The starting design is a 68-residue minibinder of three helices, set against a ParD family antitoxin from a type II toxin-antitoxin system of Hyphomicrobiales. All structures and outcomes described here are computed predictions, plausible but unchecked by experiment.

Target sequence: MRTSKPITVTLGKQQHSVDARLASGAYDSASEVIRAALRALDREEEAVNAVLRAKIRASLDDPRPSLTAEEAEAEMTRFMENESKAARDAAR

Starting design: SLEETLELGLQYLKNAKREEDEELKAIYIEDGIEEITSYFFRKLGSPDAKEQVENIVEDALREYGVIQ

In silico complex, binder last:
Amino acid sequence: MRTSKPITVTLGKQQHSVDARLASGAYDSASEVIRAALRALDREEEAVNAVLRAKIRASLDDPRPSLTAEEAEAEMTRFMENESKAARDAAR
Amino acid sequence: SLEETLELGLQYLKNAKREEDEELKAIYIEDGIEEITSYFFRKLGSPDAKEQVENIVEDALREYGVIQ
């Protein structure tokens, strides 16, 4: 197995967060803190994606008509009527 | 509101499922992705949300036979 190349980063405000975790004794190195943070980020993204997939499936499984599409069309029609009226009034 | 943005996007996808006109179906899908992406960008601050949302939406639509 090939060892990855080291990288150098500046952590800015996050430096205190890394330092606190090292001081707690839960982590052996800054690299370990970073790897744990990346795993946590991966889990968060997976959780968000899973929620989105579930909401999409729930919507696609719902046999009820979409009120938002009908409402959007009606709102667009009223908007266009108002724009036409405003344009005519301004032209006078 | 932000939550109405997500719901609007989900309803566009539902409209796409029922739509037989391929051109209108594509418009509903695009609008759905746009609304859902806007929700995720504003709620979660993700700069790359569009690609992520596109992939998830397209996978679900394929599963349901809406596209390809």

The binder lies mainly along one target helix. From its first helix, Leu6, Leu10 and Leu13 cover target Lys55 and Ile56, Lys17 meets target Leu60, and Gln11 and Lys14 reach the target loop beyond. From its second, Ile36, Phe40 and Leu44 rest against target Val48 and Leu52. From its third, binder Ile56 sits among target Asn49, Leu52 and Arg53, while Leu61, Glu63 and Tyr64 engage target Arg57, Leu60 and Asp61.

The first mutant, Ile36→Leu, seems to help binding in the model. The side chain trades contact with target Leu52 for target Ile56, a helical turn along, and binder Phe40, Lys43 and Leu44 pick up target Asn49, Val48 and Glu45, though some other contacts lapse. Leucine branches farther from the backbone than isoleucine, which may let the second helix settle more comfortably. The change is carried forward.

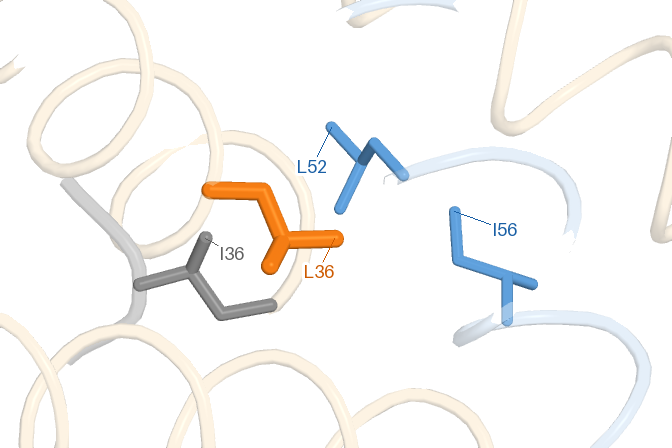
Ile36→Leu, with the old side chain in gray, the new one in orange, and target Leu52 and Ile56 in blue. Each close-up shows one of several predicted models, with close polar atoms joined by dashes; the text follows the consensus of the predictions, so the two can differ.

With Ala60→Ile, the binder is predicted to associate about as readily as the best design so far. This third-helix alanine only grazes target Ile56 and Leu60, whereas isoleucine leans on target Arg53, Ile56 and Arg57. Losses elsewhere, including the contact of binder Ile56 with target Leu52, may offset the gain. Alanine stays.

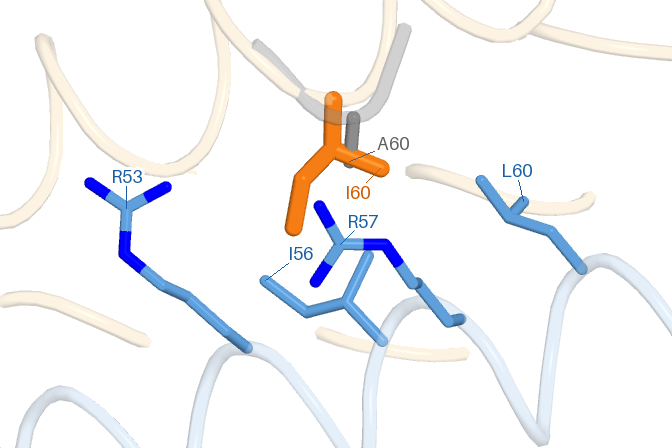
Ala60→Ile beside target Arg53, Ile56, Arg57 and Leu60.

For Gln68→Asn, modelled binding is on par with that of the best design so far. This is the binder's last residue, and neither amide keeps hold of the target. Binder Lys14 and Arg18 gain contacts with the target loop to no evident benefit, and the change is set aside.

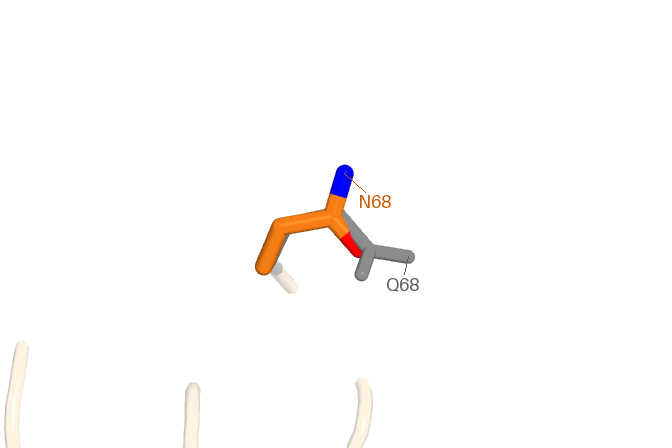
Gln68→Asn, with no target residue near enough to draw.

The Tyr64→Arg mutant is expected to bind about as well. Tyrosine lies across target Arg57, Leu60 and Asp61 and hydrogen bonds to the aspartate. Arginine still touches the first two and forms a salt bridge with the third, but brings its positive charge close to target Arg57. Attraction and repulsion may roughly cancel, and tyrosine remains.

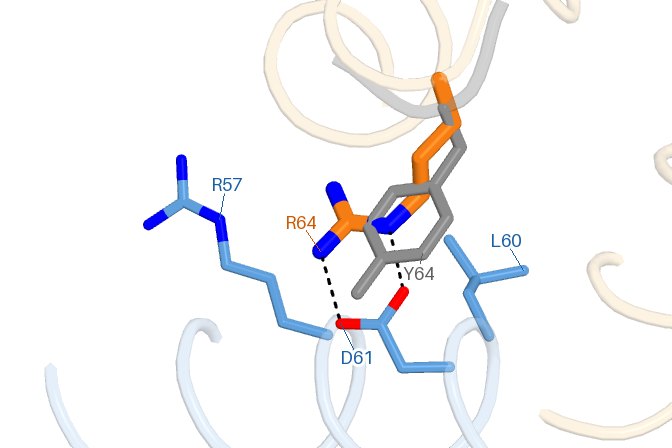
Tyr64→Arg with target Arg57, Leu60 and Asp61.

On this prediction, Leu6→Lys would leave binding much the same. Both side chains rest against target Lys55, although lysine sets like charges side by side. Its long carbon stem can perhaps stand in for leucine while the tip turns toward water. Leucine is retained.

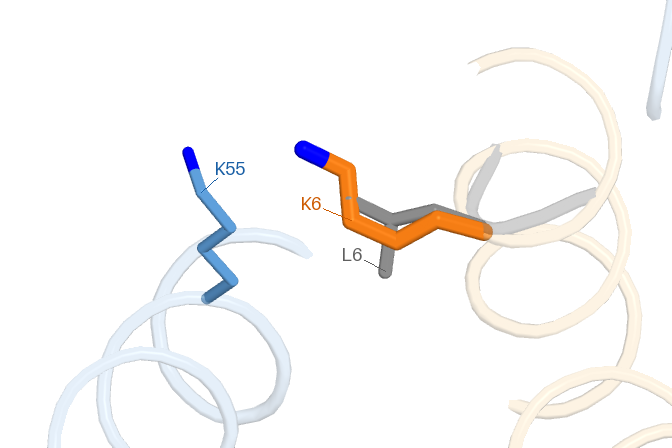
Leu6→Lys next to target Lys55.

Leu36→Tyr seems to hurt predicted binding. Leucine touches target Ile56, while tyrosine reaches both that residue and target Leu52, so the contacts alone do not explain the loss. A bulky ring with a polar hydroxyl may suit this hydrophobic space less well than leucine, which stays.

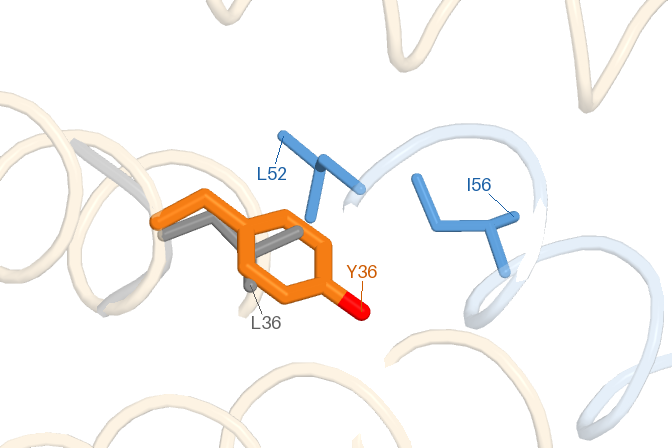
Leu36→Tyr with target Leu52 and Ile56.

Carrying Asp59→Lys, the modelled binder associates about as readily as the best design so far. The third-helix aspartate forms a salt bridge with target Arg53, and lysine finds no lasting partner. That bridge appears dispensable, as ion pairs exposed to water often are, but the change brings no gain and is dropped.

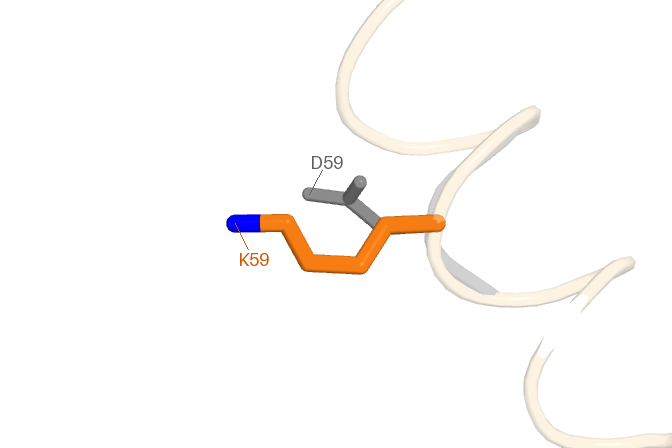
Asp59→Lys, with no target residue within drawing distance.

Next is Lys17→Gln, whose computed binding is level with that of the best design so far. Glutamine does what lysine does here, lying against target Leu60 and hydrogen bonding to its backbone. The positive charge thus looks unnecessary, though lysine is kept.

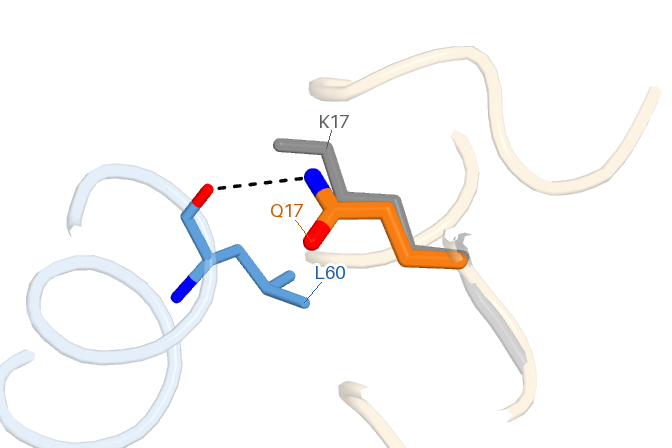
Lys17→Gln beside target Leu60.

The Glu63→Asp mutant is predicted to bind about equally well. Aspartate is one carbon shorter, yet it lies against target Arg57 and preserves the salt bridge, probably because the long arginine can adjust to either acid. Glutamate stays.

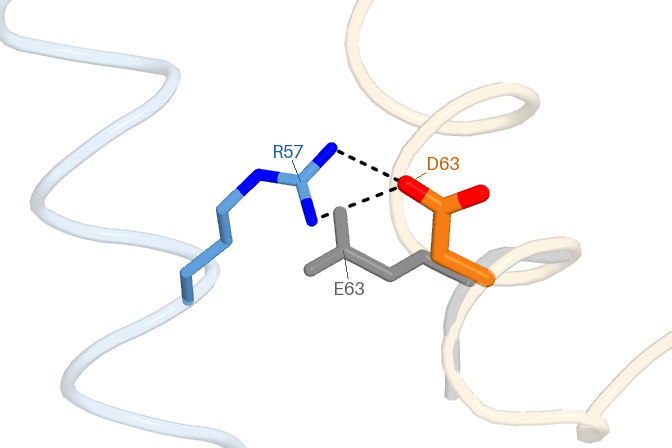
Glu63→Asp facing target Arg57.

By the model's account, Lys17→Tyr would make little difference to binding. The ring keeps contact with target Leu60 but loses the hydrogen bond to its backbone, while binder Arg18 gains bonds to the backbone of target Asp62 and Pro63. Either these compensate or the original bond matters little. The change is not adopted.

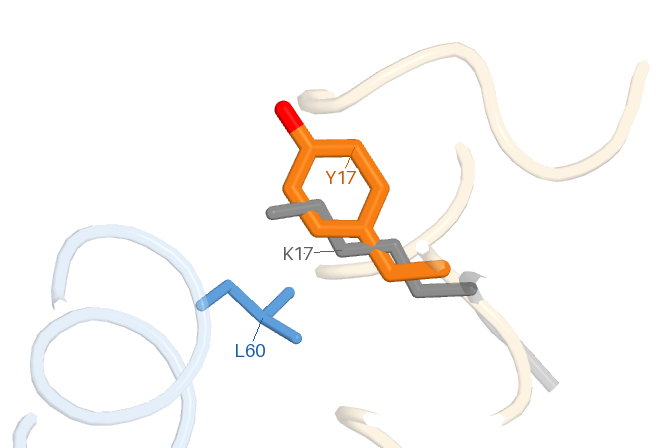
Lys17→Tyr beside target Leu60.

Asp59→Tyr seems not to matter for predicted binding. The salt bridge to target Arg53 disappears, and the ring merely brushes target Arg57. Two very different replacements now suggest that this position contributes little, and aspartate remains.

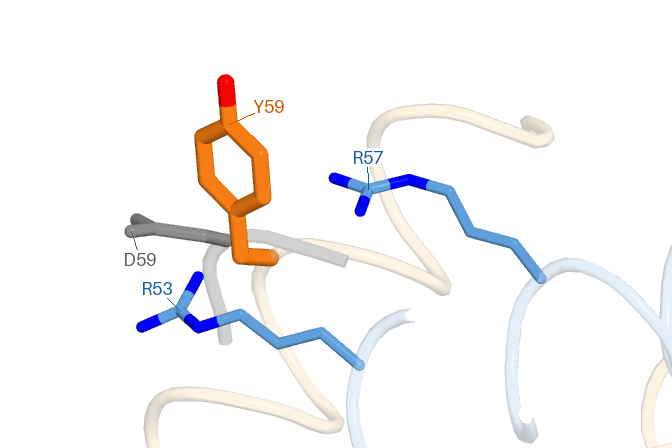
Asp59→Tyr with target Arg53 and Arg57.

With Leu44→Asn, the binder is expected to associate about as readily as the best design so far. Leucine, at the end of the second helix, touches target Glu44, Glu45 and Val48. Asparagine keeps only Glu45, which binder Ser46 now also touches. This partly charged edge of the site apparently does not demand a hydrophobic residue, but leucine stays.

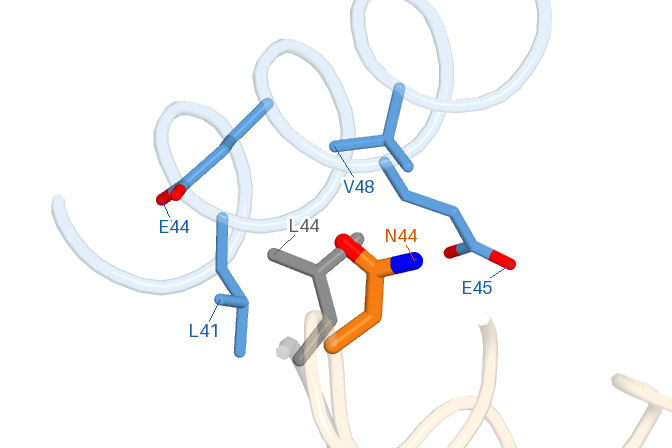
Leu44→Asn near target Leu41, Glu44, Glu45 and Val48.

For Asp31→Trp, predicted binding is stronger than that of the best design so far. The second-helix aspartate has no persistent contact, whereas tryptophan reaches Glu75, Met76 and Phe79 on the target helix that follows the loop. Binder Tyr12 also gains contact with target Ala72. The broad indole ring probably shelters hydrophobic surface that a short acid cannot, widening the interface. The change joins Leu36.

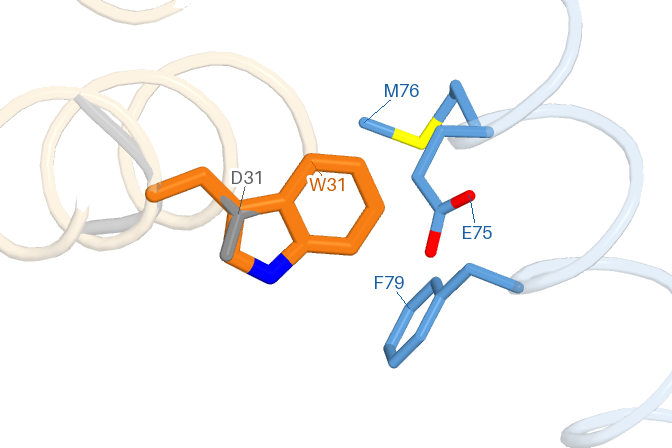
Asp31→Trp with target Glu75, Met76 and Phe79.

On this prediction, Ser46→Lys would make binding weaker. Serine, in the loop after the binder's second helix, hydrogen bonds to target Glu45. Lysine lies against that glutamate without forming a salt bridge, and binder Phe40 and Leu44 both lose touch with it. The longer side chain may disturb a close local fit despite its complementary charge. Serine stays.

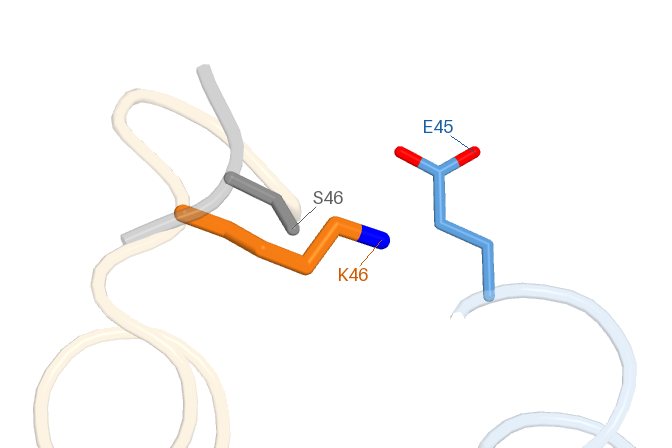
Ser46→Lys next to target Glu45.

Leu10→Trp seems to hurt modelled binding severely. Leucine sits against target Lys55 and Ile56, in the middle of the site. Tryptophan spreads to target Leu52 and Ser59 as well, but binder Leu6 loses target Lys55 and binder Leu36 loses target Ile56. The ring is probably too large for a space that is already filled, and pushes its neighbours away. Leucine is retained.

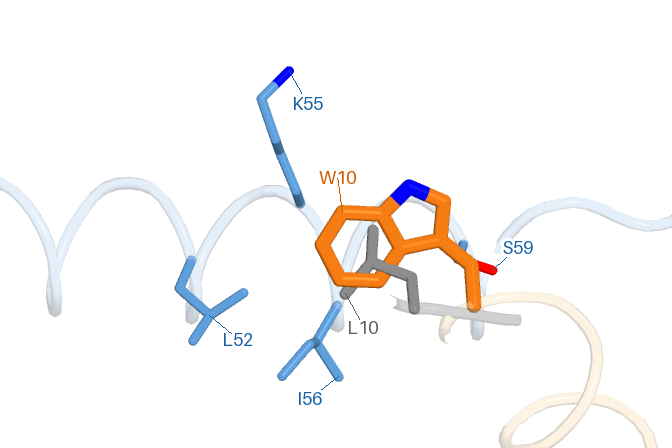
Leu10→Trp among target Leu52, Lys55, Ile56 and Ser59.

With Glu35→Val, the binder is predicted to associate more readily than the best design so far. Glutamate makes no stable contact, while valine, one turn from binder Trp31, meets target Met76 and Phe79. Binder Glu34 also reaches that methionine, although Leu36 parts from target Ile56. A compact nonpolar side chain likely suits this oily patch better than a charge does, and the change is carried forward.

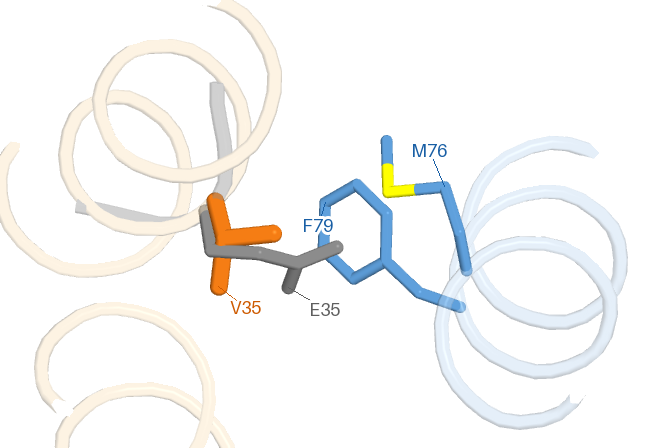
Glu35→Val with target Met76 and Phe79.

For Arg42→Gln, computed binding is comparable to that of the best design so far. Both side chains, farther along the second helix, only skim target Glu83. Arginine forms no steady salt bridge there, so there is presumably little to lose with its charge. The change is set aside.

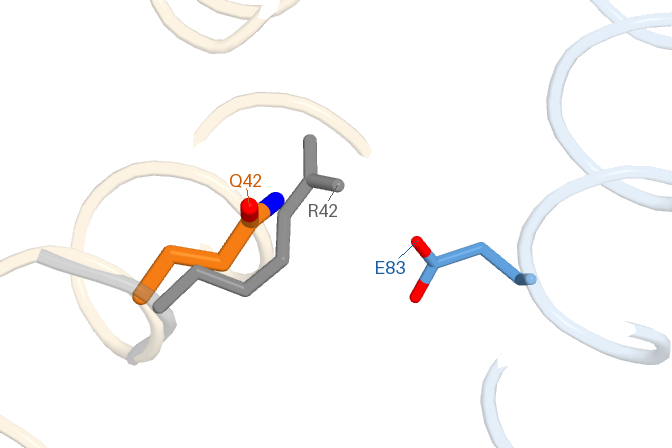
Arg42→Gln near target Glu83.

The Tyr12→Phe mutant binds about as well in the model. Removing the hydroxyl removes hydrogen bonds to the backbone of target Ala72 and Met76, and binder Asn15 loses its bond to target Ser66. The ring still nestles among target Leu67, Ala72 and Met76, which suggests that it is the more useful part. Tyrosine remains.

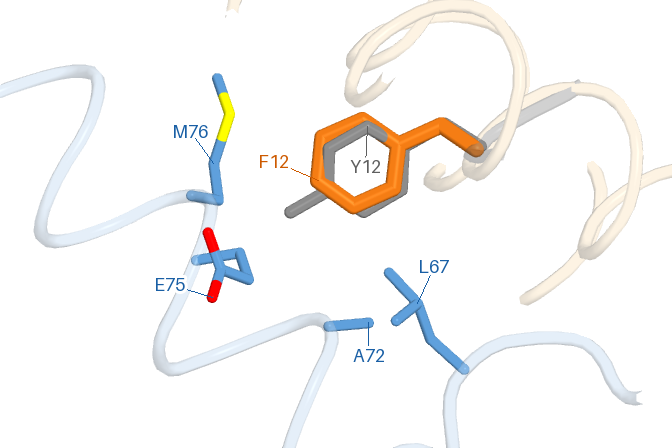
Tyr12→Phe with target Leu67, Ala72, Glu75 and Met76.

According to the prediction, Lys14→Tyr would leave binding about where it is. Tyrosine gives up the salt bridge to target Asp62 and the contact with target Ser66, but lies along target Pro63 and Arg64 and keeps the hydrogen bond to the latter's backbone. This looks like an even exchange, and lysine stays.

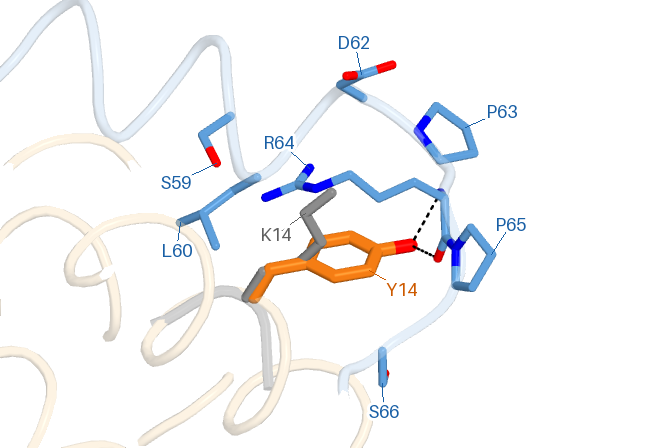
Lys14→Tyr beside target Ser59, Leu60 and the stretch from Asp62 to Ser66.

The best design overall is Asp31→Trp/Glu35→Val/Ile36→Leu. It is predicted to bind far better than the starting design, and its interface is modelled with confidence.

Final design: SLEETLELGLQYLKNAKREEDEELKAIYIEWGIEVLTSYFFRKLGSPDAKEQVENIVEDALREYGVIQ

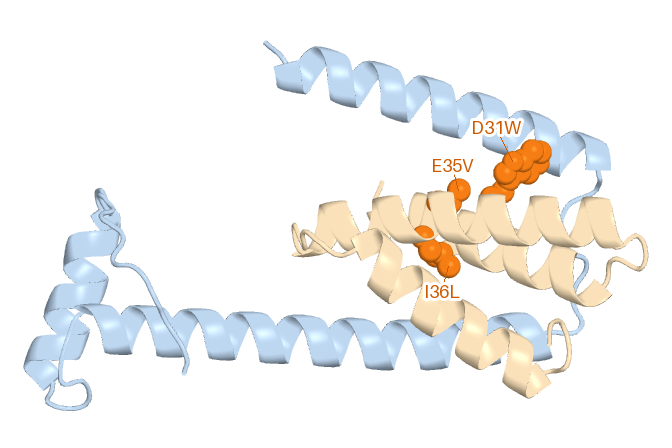
The whole final complex, with the target in pale blue, the binder in pale orange, and the side chains from Asp31→Trp/Glu35→Val/Ile36→Leu as orange spheres.

The predictions favor a binder that covers hydrophobic surface on both target helices flanking the loop. Along target Val48, Leu52, Ile56 and Leu60, they prefer side chains of moderate size, with leucine at binder positions 10 and 36. Leu36 has no steady target contact in the final complex, so its role may be to seat its helix. Binder Leu13, Phe40, Ile56 and Leu61 complete this face, though none is tested by a change.

On the target helix bearing Ala72, Met76 and Phe79, the predictions favor nonpolar side chains over acids: a large aromatic at binder position 31, which ends up against target Ala72, Glu73 and Met76, and a compact valine at 35. Either tyrosine or phenylalanine serves at 12.

Around these faces, serine is preferred to lysine at binder position 46, where it hydrogen bonds to target Glu45. Binder positions 6, 14, 17, 42, 44, 59, 60, 63, 64 and 68 accept the replacements tried with little predicted effect. What the predictions advise against is a bulky ring at 36 and above all at 10, along with the assumption that extra contacts or an opposite charge will make a better fit.